Mutating a nanobody against UPF0386 protein TM5383_01118

The target is UPF0386 protein TM5383_01118 from Rhodobacterales, possibly just one domain of it.

Target sequence: MNAHATAERSFPCDLIKSRHPLNISKHEQRVLHELALGGSIHHERGENGKIYAVTCFTRAGHVLADCTLDVFLRLRKRRLIRSQNGQPYRASAKGIKAVRAQLNQR

Starting nanobody, numbered sequentially rather than by an antibody scheme: QVQLVETGGGLVQTGGSLRLSCKASGRIFLAYSMGWFRQAPGKERDFVAKIGRQGRYATYADSVKGRFTISRDNASNMVYLLMNNLKPEDTAVYYCAALSLGDVTIINPRDFDYWGQGTQVTVSS

Computed backbone of the complex, before any changes:
Amino acid sequence: MNAHATAERSFPCDLIKSRHPLNISKHEQRVLHELALGGSIHHERGENGKIYAVTCFTRAGHVLADCTLDVFLRLRKRRLIRSQNGQPYRASAKGIKAVRAQLNQR
Amino acid sequence: QVQLVETGGGLVQTGGSLRLSCKASGRIFLAYSMGWFRQAPGKERDFVAKIGRQGRYATYADSVKGRFTISRDNASNMVYLLMNNLKPEDTAVYYCAALSLGDVTIINPRDFDYWGQGTQVTVSS
Repeated sequence: MNAHATAERSFPCDLIKSRHPLNISKHEQRVLHELALGGSIHHERGENGKIYAVTCFTRAGHVLADCTLDVFLRLRKRRLIRSQNGQPYRASAKGIKAVRAQLNQR
Repeated sequence: QVQLVETGGGLVQTGGSLRLSCKASGRIFLAYSMGWFRQAPGKERDFVAKIGRQGRYATYADSVKGRFTISRDNASNMVYLLMNNLKPEDTAVYYCAALSLGDVTIINPRDFDYWGQGTQVTVSS
């Protein structure tokens, strides 16, 4: 079989847009997974307008400690999470796709 | 959703101290900044103090700076207001309030989502 290849089966080495869609750490994946299940990341902005703290809640309301400020900032920079109008962050469509790719693990 | 219950009010002489407590019940207490407001008879509800979700930032009204300290215990879902060097002008009903918006500069009572029933503090001269 071919594509499977493949990748075995890497076909188009083209632009090498990436060897993997994203290079996601274990902590980043756990955060994204919980967001995909209905969790949220609540941020707090300081007087200078910058986000200084975040707290990630699972759907059940438990705190997920994996979501440090560092993890949050990397997820946001890669547009794997998004917020509307100052609301808590949720997984973006790109973030959900990244979780699904990880769950399709070998 | 969130219920807030204040305790610890009472009568105290000028220069005295009180500690107010606010028990929050409901889920996701850590999702809220917590504040204290007060309302004297015939006046509007005024900001006293606010503490951020993780307890890192606290903001105080100028009239209470240096005398009052807000704190929170996220393990027990408690918020406290330690009031030292009380003055007659501190006499008011004190309210605990919860804010879901994540901005430390927000102090307008209209922006707060949940309120307690209040506890009376009376400072006699």

All structures and binding effects described here are computed predictions, not measurements.

The first variant combines Leu30→Thr in CDR1 with Asp103→Pro in CDR3. In the parent, the best design so far, Leu30 rests against target Phe57 and Asp103 grazes target Arg45. With these mutations, the nanobody is predicted to bind more loosely. No reliable pose emerges. Threonine offers the ring less hydrophobic surface, and proline constrains the CDR3 backbone, so either could be responsible.

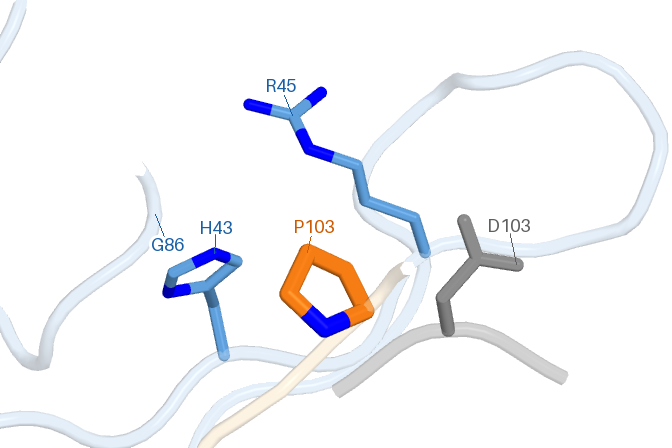
Asp103→Pro, laid onto the parent's pose near target His43, Arg45 and Gly86, with the old side chain gray, the new one orange and target residues blue. Dashes in these pictures mark polar contacts in a single prediction; the description keeps to bonds found in a majority of the models.

Next come Ala31→Ile, Tyr57→Phe and Val104→Tyr. Ala31 sits against target His42 and Phe57, and the binder's Tyr57, in CDR2, against target Tyr52. Val104 lies along target Glu44 to Glu47, touches Tyr52 and makes a backbone-to-backbone hydrogen bond with Arg45. The predicted comparison with the parent comes out worse. The placement is uncertain, though larger side chains at 31 and 104 may crowd closely fitted sites.

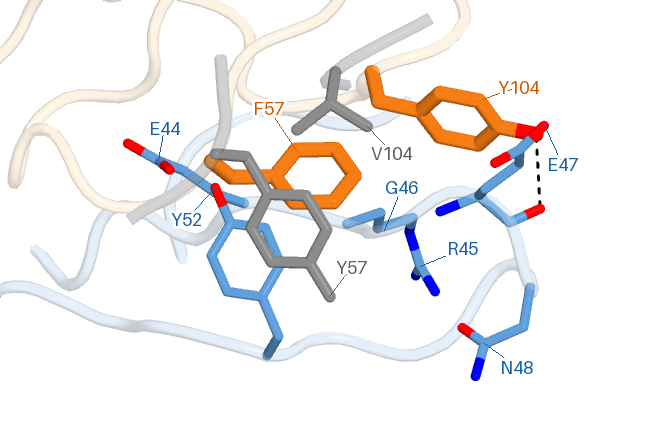
Val104→Tyr and Tyr57→Phe beside target Glu44 to Asn48 and Tyr52.

Arg53→Tyr is paired with Gly102→Arg. Arg53, in CDR2, hydrogen-bonds to the backbone of target His43, lies against Glu44 and bonds to it through its own backbone. Gly102 pairs its backbone with that of target Arg45. The pair is predicted to be detrimental to binding. The model finds no dependable pose. Tyrosine may not reproduce arginine's flexible reach, and position 102 may lack room for a side chain.

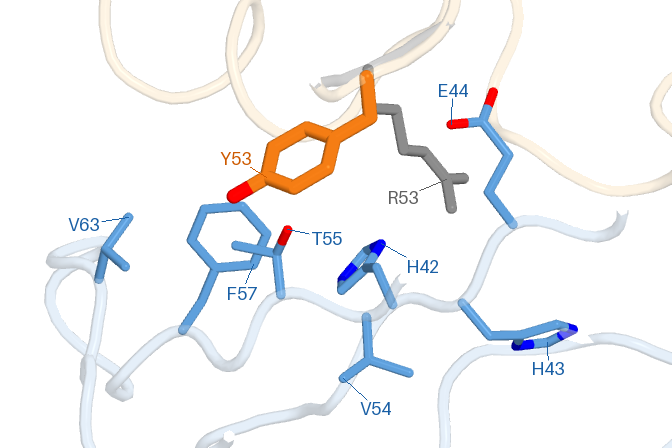
Arg53→Tyr, laid onto the parent's pose near target His42, His43, Glu44 and Phe57.

Ser33→Gly removes a CDR1 side chain from a residue that hydrogen-bonds to target Glu44. Predicted binding improves, and this variant becomes the parent. Gly33 only brushes Glu44, while binder Tyr57 gains contact with target Gly46. The serine's bond is evidently dispensable, and the extra room or flexibility may let the neighboring loops settle better.

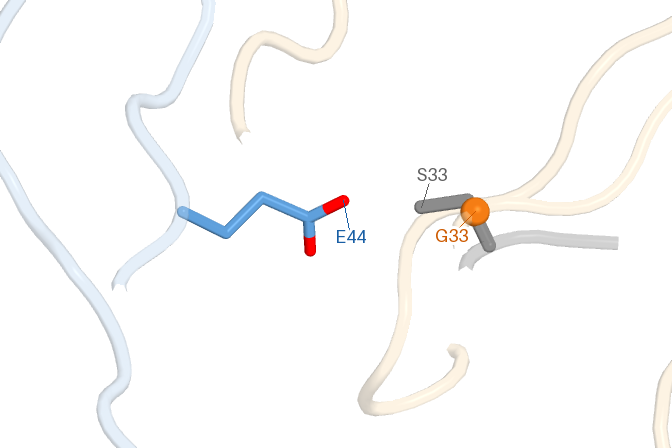
Ser33→Gly beside target Glu44.

Leu30→Ile and Ala31→Gly alter CDR1 residues that lean on target Phe57, with Ala31 also touching His42. Once they are made, the nanobody is expected to bind far more loosely. No trustworthy pose remains. Isoleucine branches closer to the backbone than leucine, and glycine lacks alanine's methyl group, so the fit around the aromatic ring may suffer from either.

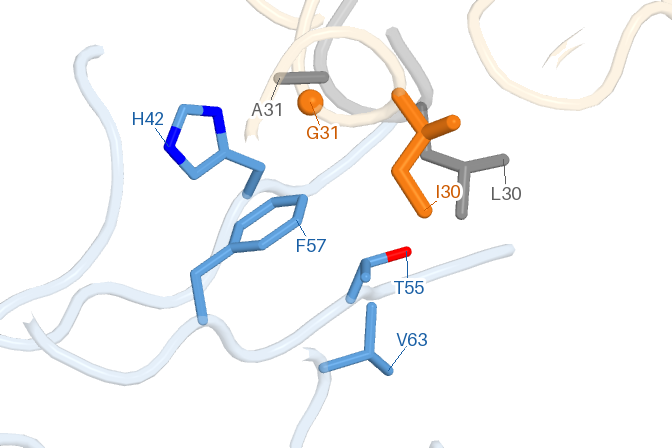
Leu30→Ile and Ala31→Gly near target His42, Thr55, Phe57 and Val63.

Another variant carries Gln54→Met, Leu101→Gly and Gly102→Asp. Gln54 touches target Ala53 and hydrogen-bonds to Thr55, Leu101 skims target Gly86, and Gly102 holds its backbone bond to Arg45. Against the parent, the prediction is much worse. The complex cannot be placed with confidence. Methionine gives up a polar amide, and shifting the glycine from 102 to 101 could reshape CDR3.

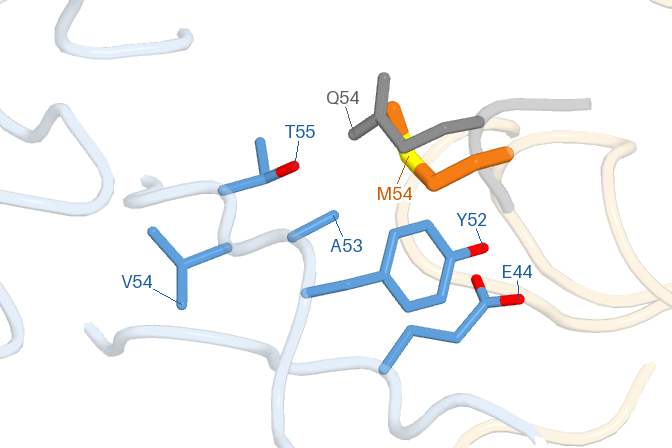
Gln54→Met near target Glu44 and Tyr52 to Thr55.

Gly102→Trp and Asp103→Tyr put aromatic rings side by side in CDR3, where Gly102 bonds to the backbone of target Arg45 and Asp103 lightly touches Glu44 and Arg45. They are predicted to harm binding greatly. Again the pose is unresolved. Backbone pairing requires a close approach, which this much bulk could prevent.

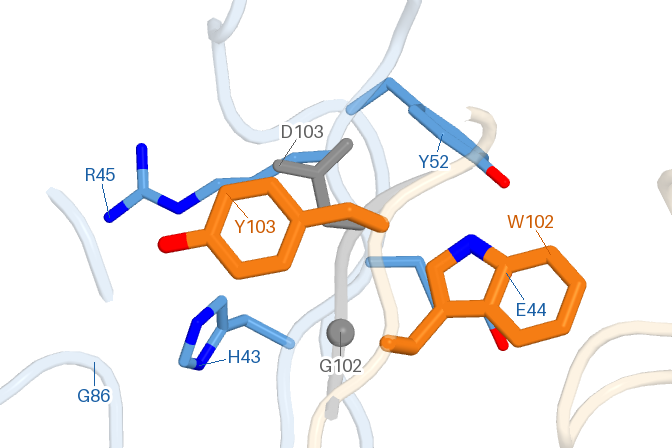
Gly102→Trp and Asp103→Tyr near target His43, Glu44 and Arg45.

Gly33→Asn, Arg53→Phe and Gln54→Thr are tried together. Gly33 grazes target Glu44, Arg53 engages His43 and Glu44, and Gln54 meets Ala53 and Thr55. Modelled binding worsens. Asn33 still only grazes Glu44. Phe53 spreads over target His43, Glu44, Ala53 and Val54 and keeps the backbone bond to Glu44, but cannot bond to His43. Thr54 trades Thr55 for contact and a backbone bond with Glu44.

Elsewhere, binder Leu101 settles against target Gly86 and Gln87, but Ile28 leaves target Gly61 and Val104 loses its packing against Glu44 and Arg45. The new contacts apparently do not repay the losses.

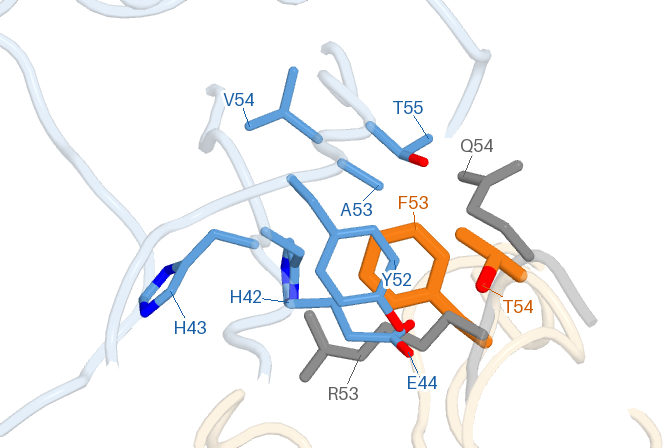
Arg53→Phe and Gln54→Thr among target His42 to Glu44 and Tyr52 to Thr55.

Thr59→Ala changes a CDR2 residue that has no lasting contact with the target. With it, the nanobody is predicted to bind less tightly. Ala59 makes no steady contact either, but nearby binder Tyr57 leaves target Gly46 and Tyr52 and hydrogen-bonds to Glu47. Thr59 may therefore help position that ring, showing how a residue can matter without touching the target.

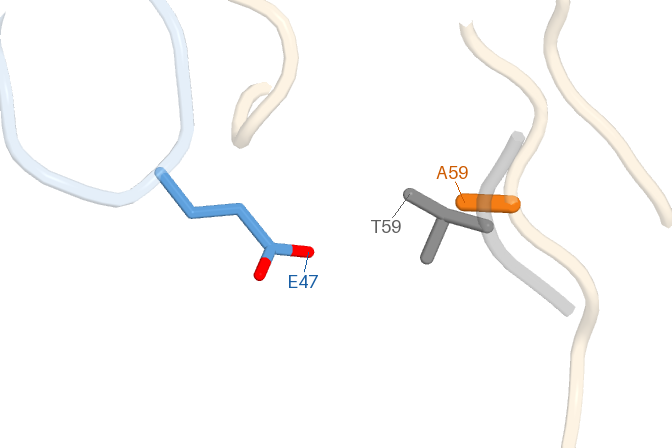
Thr59→Ala with target Glu47.

Gly52→Arg and Arg53→Trp enlarge adjacent CDR2 residues. Gly52 lies just within reach of target Glu44 and Tyr52, while Arg53 bonds to His43 and Glu44. The computed result falls far below the parent. No convincing pose is found. An arginine might seem a natural partner for Glu44, but there may be too little space for it, especially beside tryptophan.

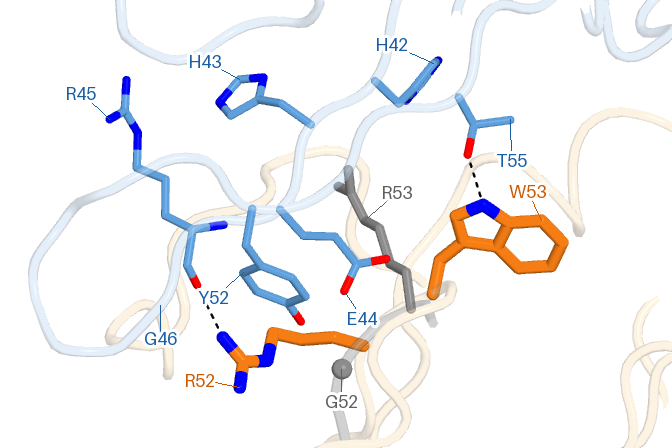
Arg53→Trp and Gly52→Arg near target His42 to Gly46 and Tyr52.

Ile28→Lys comes with Ala58→Thr. Ile28, in CDR1, lies against target Phe57 and Gly61, whereas Ala58, in CDR2, has no steady partner. The pair is predicted to benefit binding and is carried forward. Lys28 keeps the Phe57 contact, and Thr58 stays clear of the target. Lysine's hydrocarbon stem can cover a ring while its charge stays solvated, but the contacts neither explain the gain nor show which mutation supplies it.

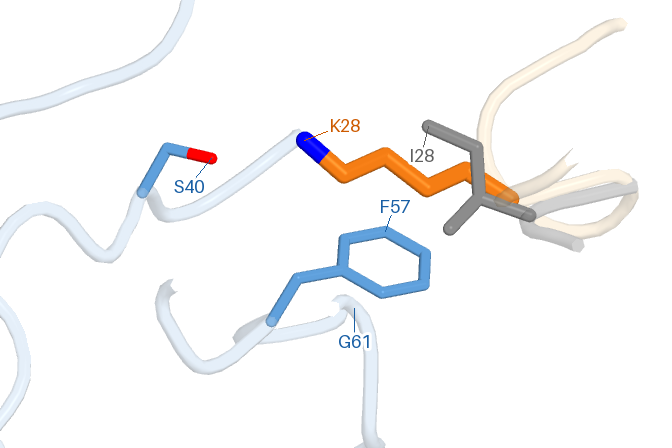
Ile28→Lys beside target Ser40, Phe57 and Gly61.

The next variant has Arg53→Ile, Arg56→Pro and Ser100→Glu. In this parent, Arg53 forms a salt bridge with target Glu44 alongside its hydrogen bonds. Arg56 rests on target Tyr52, and Ser100 has no regular contact. Predicted binding worsens sharply. Ile53 makes backbone bonds to Glu44 and Tyr52 and touches Ala53, but loses the salt bridge and the His43 bond. Pro56 lets go of Tyr52, and Val104 no longer presses on Arg45.

There are additions too: Glu100 bonds to target His42, Leu30 bonds through its backbone to Thr55, and Leu101 reaches His42 and Pro88. They seem unable to replace what is lost at the center of the site.

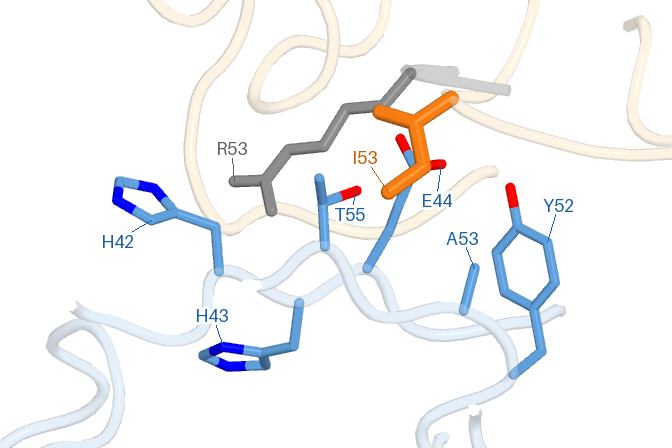
Arg53→Ile near target His42 to Glu44, Tyr52, Ala53 and Thr55.

Arg53→His and Val104→Tyr change the CDR2 residue bonded to target His43 and Glu44 and the CDR3 residue lying along Glu44 to Glu47 and Tyr52. The nanobody is then expected to bind much more weakly. His53 retains only its backbone bond to Glu44. Tyr104 touches just Gly46 and Glu47, without the Arg45 bond, and binder Thr105 loses its contact with Glu47. Ala31 and Gln54 gain backbone bonds to target His42 and Glu44, respectively, and Leu101 meets Gly86, but both loops appear to lose their main hold.

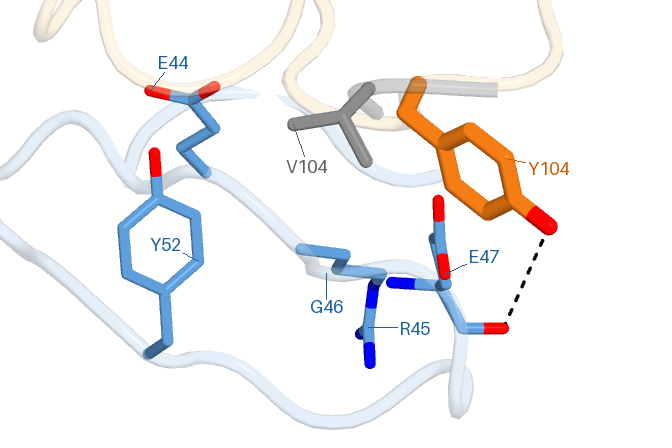
Val104→Tyr beside target Glu44 to Glu47 and Tyr52.

Arg56→Tyr replaces a CDR2 side chain that rests on target Tyr52. Variant and parent are predicted to be about equivalent, and the parent is kept. Tyr56 makes only glancing contact with Tyr52. This suggests that the contact contributes little, and that neighboring aromatic rings need not stack.

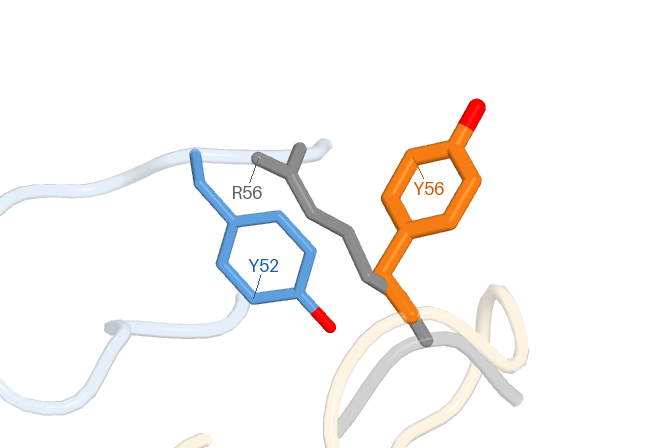
Arg56→Tyr beside target Tyr52.

Lys28→Tyr, Gly102→Tyr and Asp103→Gly follow. Lys28 touches target Phe57, Gly102 pairs with the Arg45 backbone, and Asp103 brushes Glu44 and Arg45. The set is predicted to be strongly detrimental to binding. The pose is uncertain, as it is with arginine, aspartate or tryptophan at 102. That pattern points to a need for glycine, although other mutations accompany every replacement.

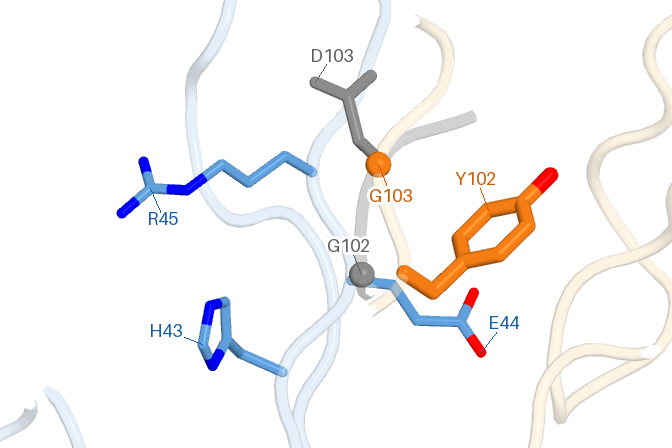
Gly102→Tyr and Asp103→Gly near target His43, Glu44 and Arg45.

Arg27→Lys is combined with Arg53→Asn. Arg27, in CDR1, hydrogen-bonds to the backbone of target Ala60, and Arg53 supplies the His43 bond and the Glu44 salt bridge. Computed binding declines. Lys27 merely skims Ala60. Asn53 keeps its contact and backbone bond with Glu44 but loses the His43 bond and the salt bridge. Binder Val104 and Thr105 also slip off target Tyr52 and Glu47, respectively. Both replacements probably lack the reach of the arginines.

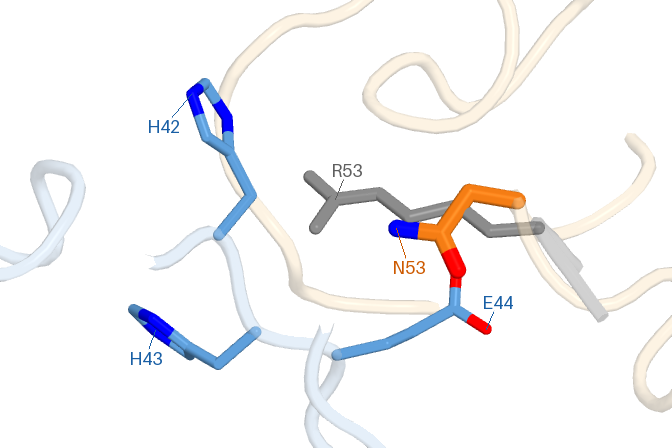
Arg53→Asn beside target His42, His43 and Glu44.

Gly52→Leu and Val104→Ala add bulk in CDR2 and remove it in CDR3. Gly52 grazes target Glu44 and Tyr52, both of which Val104 touches as it lies along Arg45 to Glu47. With the pair in place, the nanobody is predicted to bind far less tightly. Leu52 now presses on Glu44 and Tyr52. Ala104 preserves the Arg45 backbone bond but packs only against Gly46, and binder Tyr57 and Thr105 both lose Glu47. Leucine may wedge the surfaces apart, while alanine may underfill the valine's place.

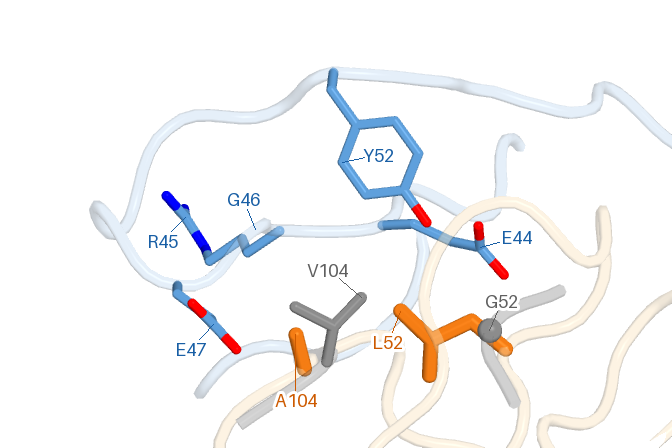
Val104→Ala and Gly52→Leu beside target Glu44 to Glu47 and Tyr52.

Arg53→Lys, Leu99→Ile and Ser100→Thr are all conservative mutations. Arg53 engages target His43 and Glu44, while neither CDR3 residue touches the target consistently. The prediction comes out better than the parent, and all three are carried forward. Lys53 keeps the hydrogen bonds and the Glu44 packing, though not the salt bridge. Thr100 reaches target Pro88, and Ile99 still has no steady contact.

Binder Arg27 also gains a bond to target His62, Gln54 a backbone bond to Glu44, and Leu101 contact with Gly86, although Val104 leaves Tyr52. Keeping the central hydrogen bonds while extending the edges plausibly explains the gain, but no single mutation can be credited.

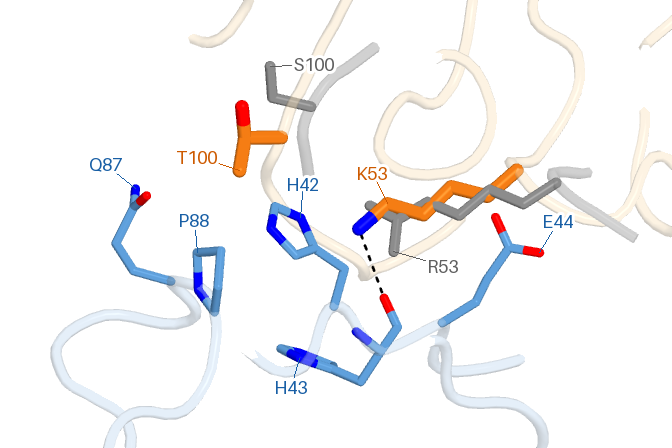
Arg53→Lys and Ser100→Thr near target His42 to Glu44, Gln87 and Pro88.

Lys28→Pro, Lys53→Asp and Thr105→Ser touch all three loops. In the current parent, Lys28 lies against target Phe57 and Gly61, Lys53 bonds to His43 and Glu44, and Thr105 rests on Glu47. The combination is predicted to be highly unfavorable for binding. No reliable pose results. Aspartate brings a negative charge toward Glu44, proline may distort CDR1, and serine offers less surface to Glu47.

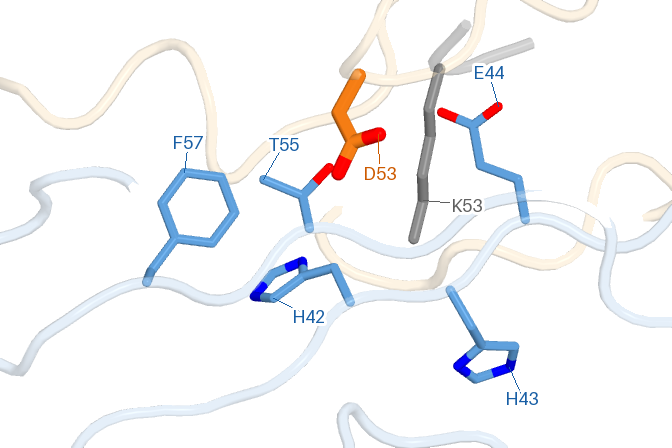
Lys53→Asp near target His42, His43, Glu44, Thr55 and Phe57.

The best design overall carries Ile28→Lys, Ser33→Gly, Arg53→Lys, Ala58→Thr, Leu99→Ile and Ser100→Thr. It is predicted to bind far better than the starting nanobody, with a confidently modelled interface.

Final sequence: QVQLVETGGGLVQTGGSLRLSCKASGRKFLAYGMGWFRQAPGKERDFVAKIGKQGRYTTYADSVKGRFTISRDNASNMVYLLMNNLKPEDTAVYYCAAITLGDVTIINPRDFDYWGQGTQVTVSS

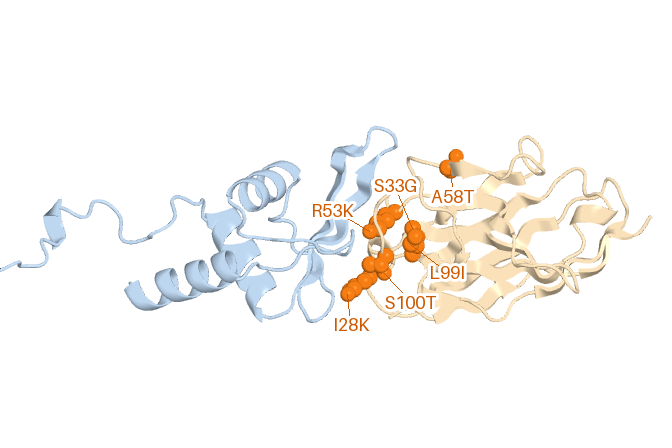
The whole final complex, with the target pale blue, the binder pale orange and side chains that differ from the start as orange spheres.

For this target, the predictions favor a close hold on the stretch from His43 to Glu47. Binder position 53 appears to need a long, flexible, positively charged side chain that reaches the His43 backbone, though a salt bridge is optional. Gly102 and Val104 pair with the Arg45 backbone, with compact valine covering the adjacent surface and Thr105 meeting Glu47. Glycine is favored at 33 and 52, beside Glu44. Gln54 and Tyr57 work around target Tyr52, with Thr59 apparently supporting the tyrosine.

At the edges, the models favor Lys28 and a small Ala31 against target Phe57, Arg27 bonding to Ala60 and His62, and Thr100 and Leu101 against Pro88 and Gly86. Position 56 accepts arginine or tyrosine. The predictions discourage any side chain at 102, bulk at 52, tyrosine or alanine at 104, aromatic, short or acidic residues at 53, and prolines at the loop positions tried. Most of these preferences come from combined mutations, so they are less certain than those for Gly33 and Thr59, which were examined singly.